# Nanobody design against an ArnR1-like winged helix-turn-helix domain

The binder covers a surface formed by a helix, the adjoining strands and nearby loops of an ArnR1-like winged helix-turn-helix domain-containing protein from Thermococcaceae. The patch mixes hydrophobic side chains, charged groups and exposed backbone. All structures here are computed, and each outcome comes from comparing predicted interfaces, with nothing measured.

Target sequence: MRRSKVEIIADILRSTNGTGATKTQIVYRANLNFKLATGYIRYLLKKGYLVEVVENNRRVYKATDKGQAFLREFFTIARELDDILSIENAV

Starting nanobody: QVQLVESGGGLVQAGGSLRLSCAASGFTFSTSNMHWYRQAPGKEREWVAAIFAVDNYTHYADSVKGRFTISRDNAKNTVYLQMNSLKPEDTAVYYCNVLDLDDPNWDVQYWGQGTQVTVSA

Computed backbone of the complex, before any changes:
Amino acid sequence: MRRSKVEIIADILRSTNGTGATKTQIVYRANLNFKLATGYIRYLLKKGYLVEVVENNRRVYKATDKGQAFLREFFTIARELDDILSIENAV
Amino acid sequence: QVQLVESGGGLVQAGGSLRLSCAASGFTFSTSNMHWYRQAPGKEREWVAAIFAVDNYTHYADSVKGRFTISRDNAKNTVYLQMNSLKPEDTAVYYCNVLDLDDPNWDVQYWGQGTQVTVSA
């Protein structure tokens, strides 16, 4: 099943939790390919959801405060939708 | 060609202030995200702050939050770092850095030569 763009963005941002993630780690953790990850990372950098840093001679991406706020809102909405869908399925 | 030239470093007593400048050329400054990094003797280069082209959004390392302020002047193609309440631990060479997101090779970073900041006890 194909994820929506919003779900992919959330997965990328989650993949950087803690110490951040390299592009290769984002590809693996968010179940992407390199072409798709490159495009999303560029977008998230432009929007201020990610920041690039250099750690131990590696390029690492970290979620900004803006990116973390997006994650909180995403999961809030997702939880409310699950509650609605669970009510419908319980019938 | 991308060029970044830092200035404004110097010797300052603890508790003092300095303002660093980074003059930029060779790329579209107004659409680029600008960063400050620093490297203390015997340590790895560490990220300090970023200012994004979109809405001038800023982000800071925890070690400098509340003390440092990054800003930009698109008319002068210059990014600034206002450093207040300086500590000896802030002693480092400070570098500006750009990730030019309008370039197809956007993930290639460019660095300045650095400017020395020394904070005495």

Numbering runs sequentially along each chain and follows no antibody scheme. Mutations are always in the binder. Each design is built on, and compared with, the working design, meaning the best one so far.

## 1. F52->S

The binder's F52, in CDR2, rests against target L45, G48 and V51. Placing F52->S in the working design shifts predicted binding unfavorably. The variant has no reliable docked position, probably because serine is too small and polar to cover this hydrophobic patch. The working design keeps F52.

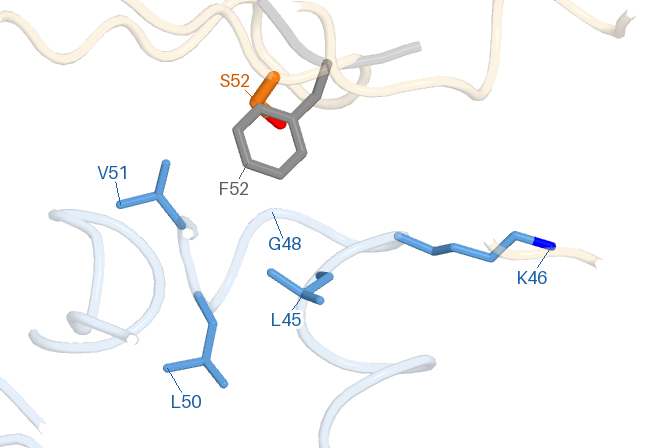
F52->S beside target L45, G48 and V51, with the old side chain gray, the new one orange and target residues blue. Dashes in these pictures mark polar contacts in a single prediction; a bond that most other predictions lack is treated as absent in the text.

## 2. Y57->K, L101->Q, D102->G

In CDR2, Y57 lies against target T64. In CDR3, L101 contacts target L45 and K46 and hydrogen-bonds through its backbone to R42, while D102 forms a salt bridge with target K46. Once all three mutations are made, the modelled interaction is severely undermined. No dependable complex emerges. Losing hydrophobic surface and a charge pair together could explain this, but the effects cannot be separated, and the set is dropped.

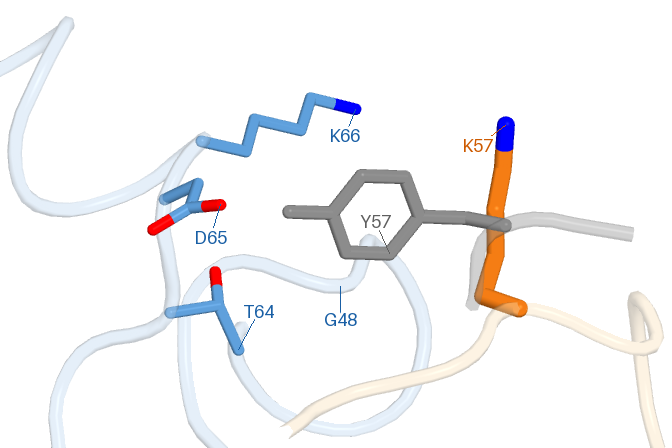
Y57->K with target G48, T64, D65 and K66.

## 3. N33->Y, L101->Y, V108->I

N33, in CDR1, hydrogen-bonds to the backbone of target L45. L101 sits against the same target helix, and V108, in CDR3, has no steady contact. Following these mutations, the complex is predicted to be less stable. Its geometry is uncertain. Two new rings may crowd the helix, though no single mutation can be blamed. None is kept.

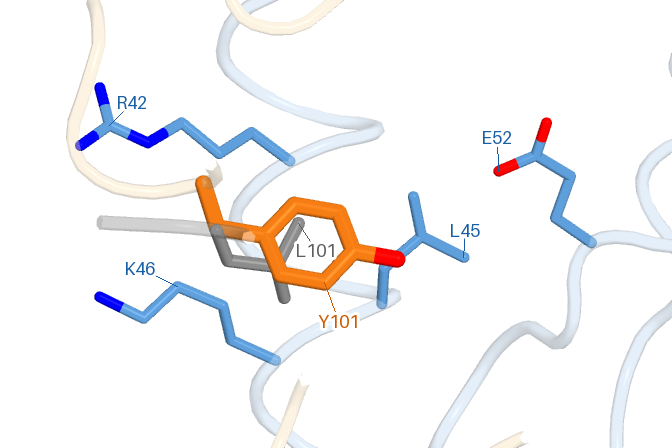
L101->Y with target R42, L45, K46 and E52.

## 4. F52->D

F52->D puts an acid in place of the ring covering target L45, G48 and V51. The mutation shifts computed binding unfavorably, and the binder finds no convincing placement. As with serine, the ring's hydrophobic cover is gone, and burying a charge here would probably be costly too. F52 stays.

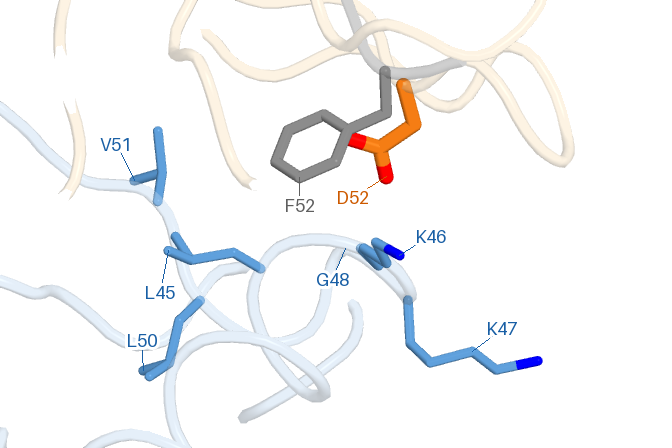
F52->D with target L45, G48, L50 and V51.

## 5. N33->K, F52->S, V54->F

These mutations replace N33, which bonds to the target L45 backbone, the F52 ring, and the binder's V54 in CDR2, which grazes target K46. Once they are made, the predicted interaction is greatly undermined, with no trustworthy pose. F52->S is unfavorable by itself, and the other two evidently fail to rescue it. All three are discarded.

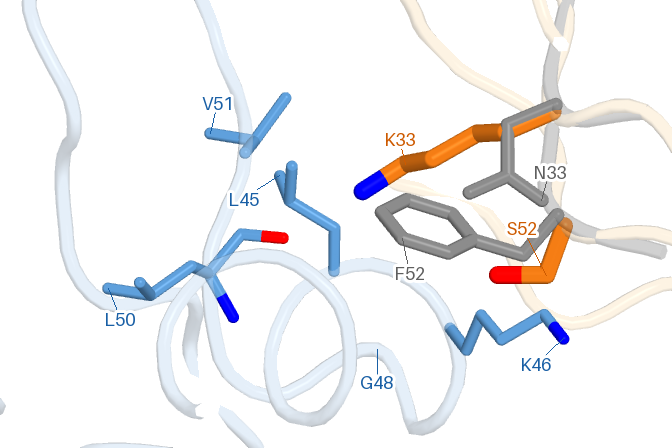
F52->S and N33->K, laid onto the earlier design's pose, with target L45, K46, G48 and V51.

## 6. A50->V

A50, in CDR2, only just reaches target V51. Following A50->V, the modelled complex is more stable. The valine now packs against target V51, and the binder's W106 gains contact with target Y61. A slightly larger hydrophobic side chain probably fills space that alanine leaves empty. This becomes the working design.

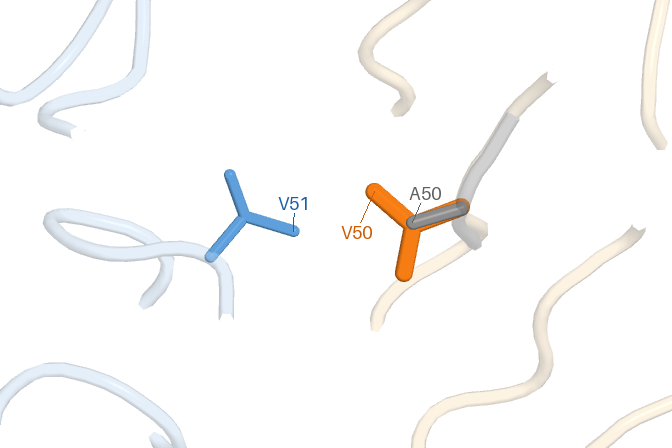
A50->V with target V51.

## 7. L99->N

In the working design, L99 of CDR3 makes only glancing contact with target L45, E52 and R59. L99->N shifts predicted binding favorably. The asparagine hydrogen-bonds to target E52, and an amide plausibly suits that carboxylate better than a loosely packed leucine does. Elsewhere, F52 gains contact with target L50 and Q109 with target V54, while W106 loses contact with target I41. The mutation is carried forward.

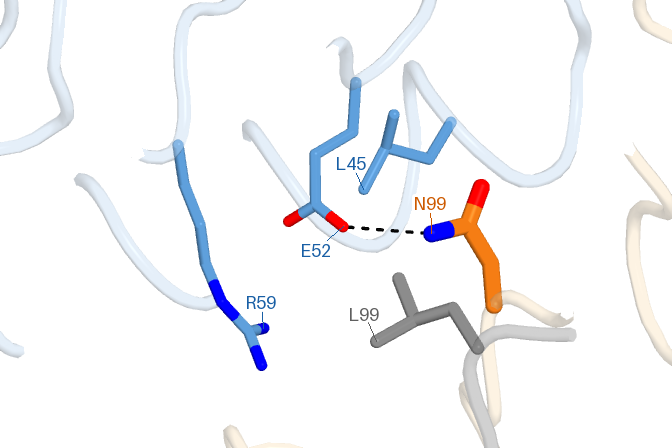
L99->N with target L45, E52 and R59.

## 8. P104->I

P104, in CDR3, brushes target R42. Once P104->I is made, the computed interaction is severely undermined and the docking becomes unreliable. So light a contact does not explain the loss. Proline restricts the backbone, so it may hold the loop in a shape that presents L101 and W106 to the target. P104 is retained.

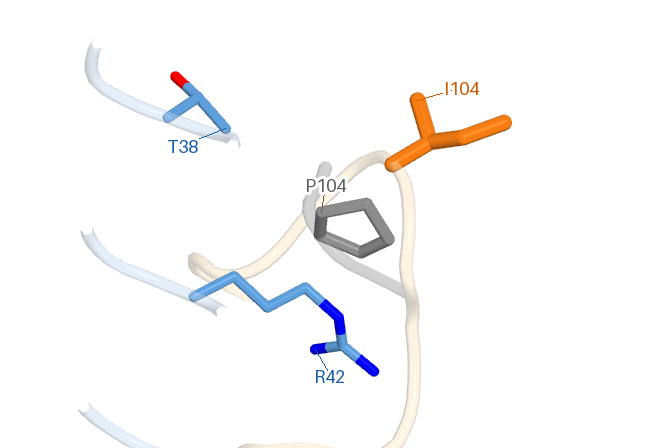
P104->I with target T38 and R42.

## 9. N33->R, F52->L, V108->A

N33 bonds to the target L45 backbone, F52 now spans target G48, L50, V51 and T64, and V108 skims target R59. Following the three mutations, the complex is predicted to be much less stable.

R33 bonds to the backbone of target L45 and L50, lies against L45 and forms a salt bridge with E52. The binder's H35 also engages target E52, and A108 still skims target R59. However, L52 retains only target G48, the binder's V54 leaves target K47, and Y57 loses target K66. The new polar contacts apparently cannot offset the loosening of CDR2, although no mutation is isolated. The set is dropped.

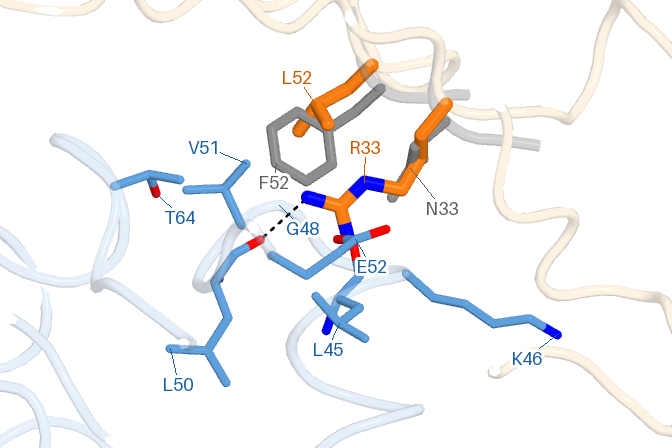
F52->L and N33->R with target L45, G48, L50, V51, E52 and T64.

## 10. Y57->N, L101->Y, D102->T

Y57 now packs against target T64 and K66 and bonds to the K66 backbone. L101 holds target R42, L45 and K46, while D102 only grazes R42. Together, the mutations shift modelled binding unfavorably.

N57 makes just faint contact with target G48 and K66. Y101 keeps target R42 and L45 and adds a hydrogen bond to E52, but gives up K46. T102 stays peripheral, and Q109 loses target V54. Reduced packing is a plausible cause, though it cannot be assigned to one mutation. The working design is unchanged.

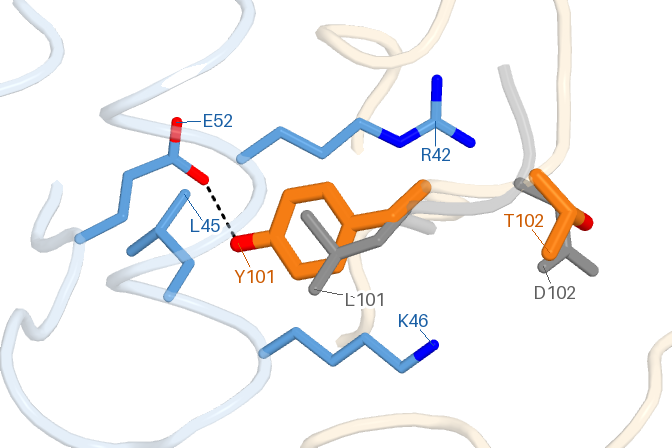
L101->Y and D102->T with target R42, L45, K46 and E52.

## 11. V50->A, Y57->R, Q109->D

V50 contacts target V51, Y57 contacts target T64 and K66, and Q109, in CDR3, lies against target V54. Once these mutations are made, the predicted interaction is heavily undermined, and no clear binding mode remains. V50->A undoes an earlier gain, and D109 may bring a negative charge near target E52. Either could contribute, and the set is not kept.

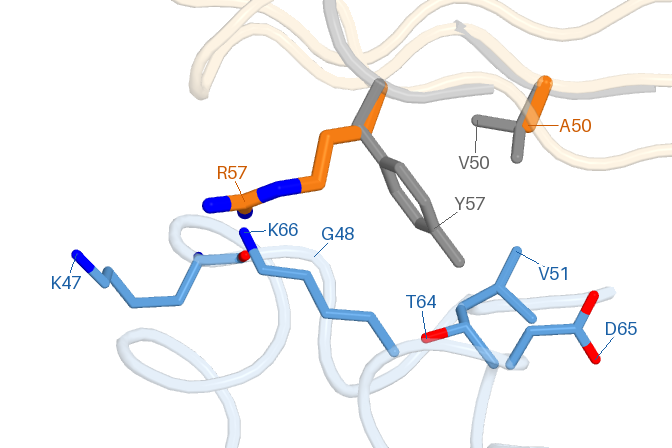
Y57->R and V50->A, laid onto the earlier design's pose, with target V51, T64 and K66.

## 12. Y57->R

Here Y57->R is made alone, replacing the tyrosine that meets target T64 and K66. Following the mutation, the modelled complex is about equally stable. Arginine still packs against target K66, although the T64 contact and backbone bond disappear. W47 also loses target V51, and N99 loses its bond to target E52.

The long side chain may partly stand in for the ring, but the contacts do not fully explain the tolerance. The result suggests that the loss in design 11 involves its other mutations. Y57 stays.

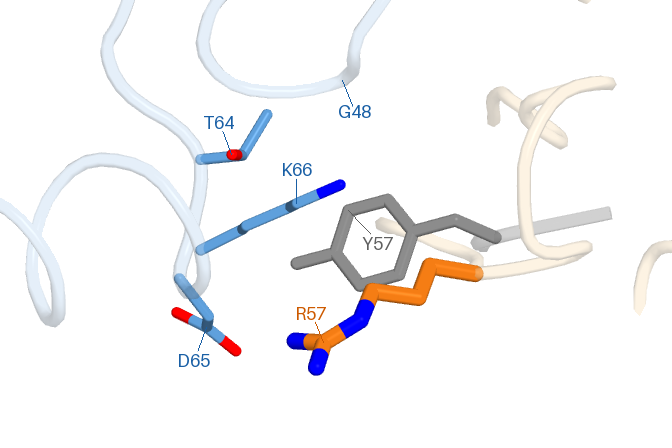
Y57->R with target G48, T64, D65 and K66.

## 13. Y57->V

Y57->V puts a short, branched side chain where tyrosine reaches target T64 and K66. It shifts predicted binding unfavorably. Valine makes no steady contact, and W47 again loses target V51. Since arginine is tolerated, reach probably matters more here than hydrophobicity. The mutation is discarded.

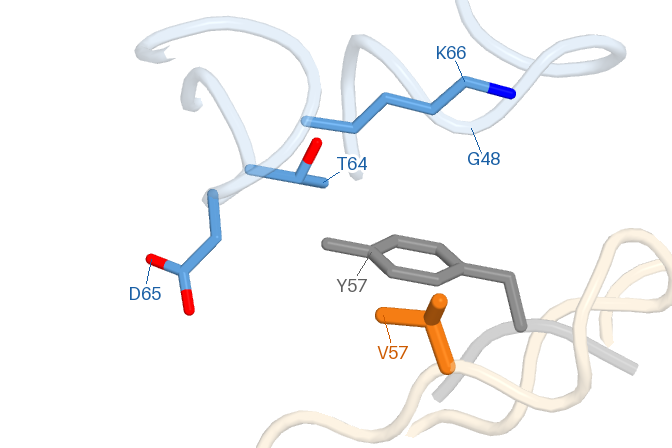
Y57->V with target G48, T64, D65 and K66.

## 14. F52->Y

F52->Y adds a hydroxyl to the ring that spans target G48, L50, V51 and T64. Once it is made, the computed interaction is sharply undermined. Tyrosine hydrogen-bonds to the target L50 backbone but packs only against G48. The binder's V54 loses target K47, and Q109 loses target V54. Accommodating the hydroxyl seems to displace the ring, trading broad packing for a polar bond. F52 is kept.

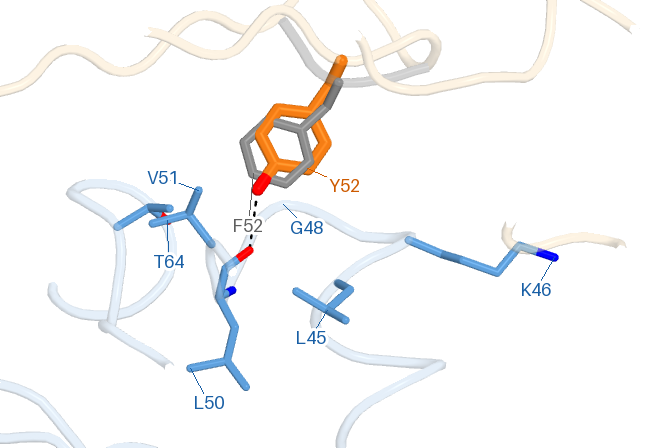
F52->Y with target G48, L50, V51 and T64.

## 15. Q109->W

Q109 rests against target V54. Following Q109->W, the complex is predicted to be less stable. Tryptophan gives up that contact, packs against target E52 and R59, and hydrogen-bonds to E52. These contacts do not by themselves explain the decline, though a bulky ring among charged groups may be a poor exchange. Q109 remains.

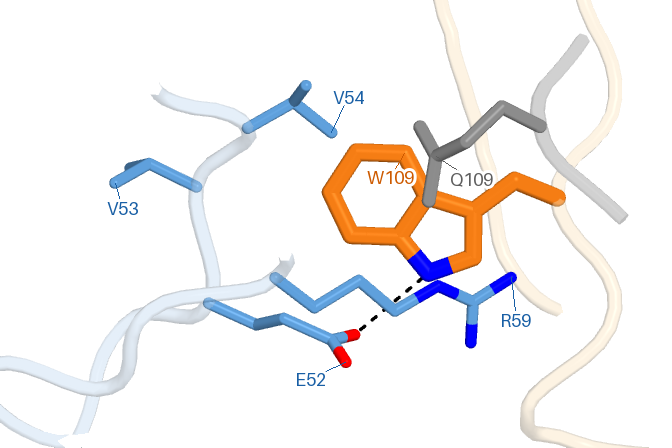
Q109->W with target E52, V53, V54 and R59.

## 16. S32->A, D102->S, D107->N

S32, in CDR1, has no steady target contact. In CDR3, D102 grazes target R42, and D107 bonds through its backbone to target R59. Together, the mutations shift modelled binding favorably.

All three positions keep their previous roles, while W106 gains a hydrogen bond to target E52. Removing two negative charges may help CDR3 settle near that glutamate, but no mutation can be credited individually. All three enter the working design.

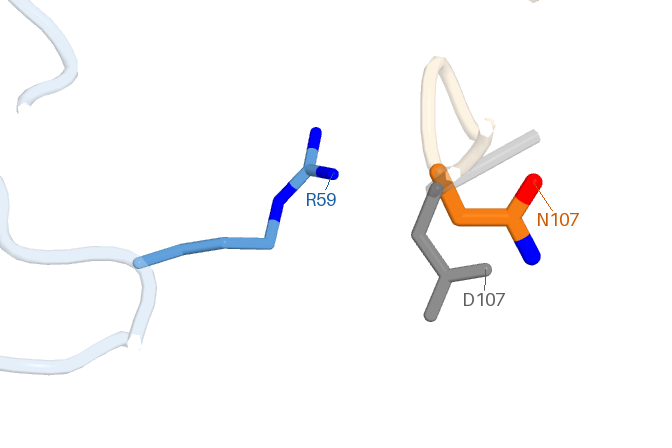
D107->N with target R59.

## 17. H35->N, N99->Y, N107->W

H35, in CDR1, lightly touches target V51 and E52. N99 bonds to target E52, and the N107 backbone bonds to target R59. Once the mutations are made, the predicted interaction is greatly undermined, leaving no credible pose. Two large aromatics may crowd the polar contacts along the target strands, although H35->N could also contribute. None is adopted.

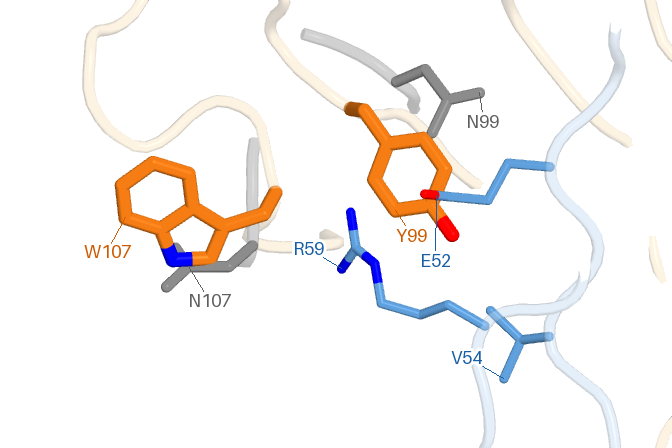
N107->W and N99->Y, laid onto the earlier design's pose, with target E52, V54 and R59.

## 18. H35->K

H35->K replaces only the histidine at the edge of target V51 and E52. Following it, the modelled complex is far less stable, and the binder's position is unresolved. Lysine might seem a natural partner for target E52, and histidine's light contacts do not explain the loss. The ring may support neighboring binder residues, or the site may be too enclosed for a charge. H35 stays.

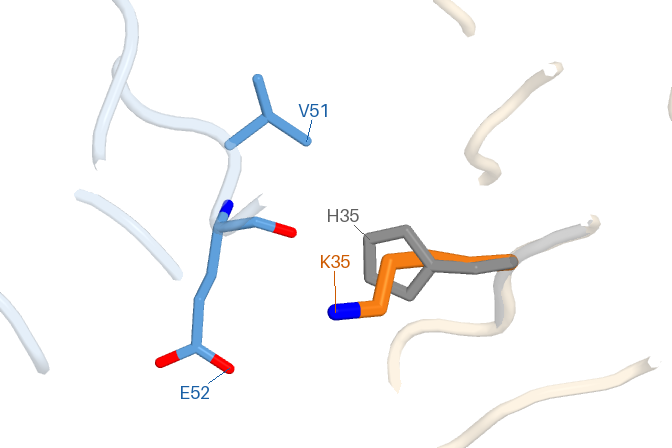
H35->K, laid onto the earlier design's pose, with target V51 and E52.

## The best design

Design 16 is the best overall, carrying S32->A, A50->V, L99->N, D102->S and D107->N. Its predicted binding is far better than the starting nanobody's, though the modelled interface is only moderately confident.

Final sequence: QVQLVESGGGLVQAGGSLRLSCAASGFTFSTANMHWYRQAPGKEREWVAVIFAVDNYTHYADSVKGRFTISRDNAKNTVYLQMNSLKPEDTAVYYCNVNDLSDPNWNVQYWGQGTQVTVSA

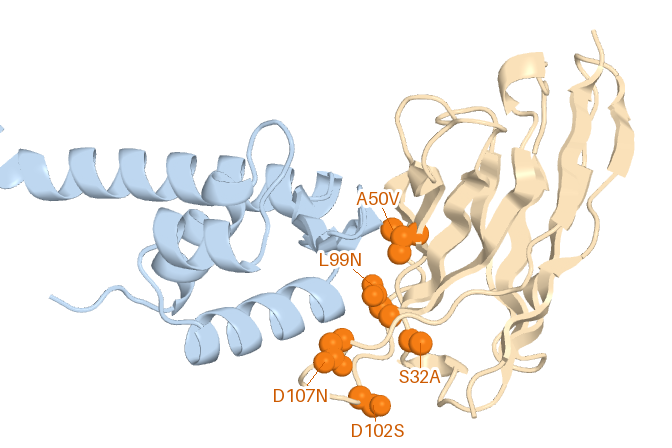
The whole final complex, with the target pale blue, the binder pale orange and side chains that differ from the start as orange spheres.

## What the target wants from a binder

The predictions favor close hydrophobic packing around target L45, G48, L50 and V51. Phenylalanine at binder position 52 covers this patch, with valine at 50 and framework W47 against target V51. Binder position 57 appears to need enough length to reach target K66: tyrosine serves, arginine does about as well, and valine falls short.

Along the target helix, the best model uses binder L101 and W106 against R42 and L45, with N33 bonded to the L45 backbone. Target E52 is met by neutral hydrogen-bond donors, N99 and W106. The backbones of binder W106 and N107 bond to target R59, while Y37 and Q109 rest against target V54. Neutral residues at binder positions 102 and 107 are favored as part of a set that includes A32.

The predictions disfavor serine, aspartate and even tyrosine at binder position 52, as well as tryptophan at 109. They also favor keeping P104 and H35, despite how little either touches the target. An extra hydrogen bond or salt bridge is not expected to help when it comes at the cost of established packing.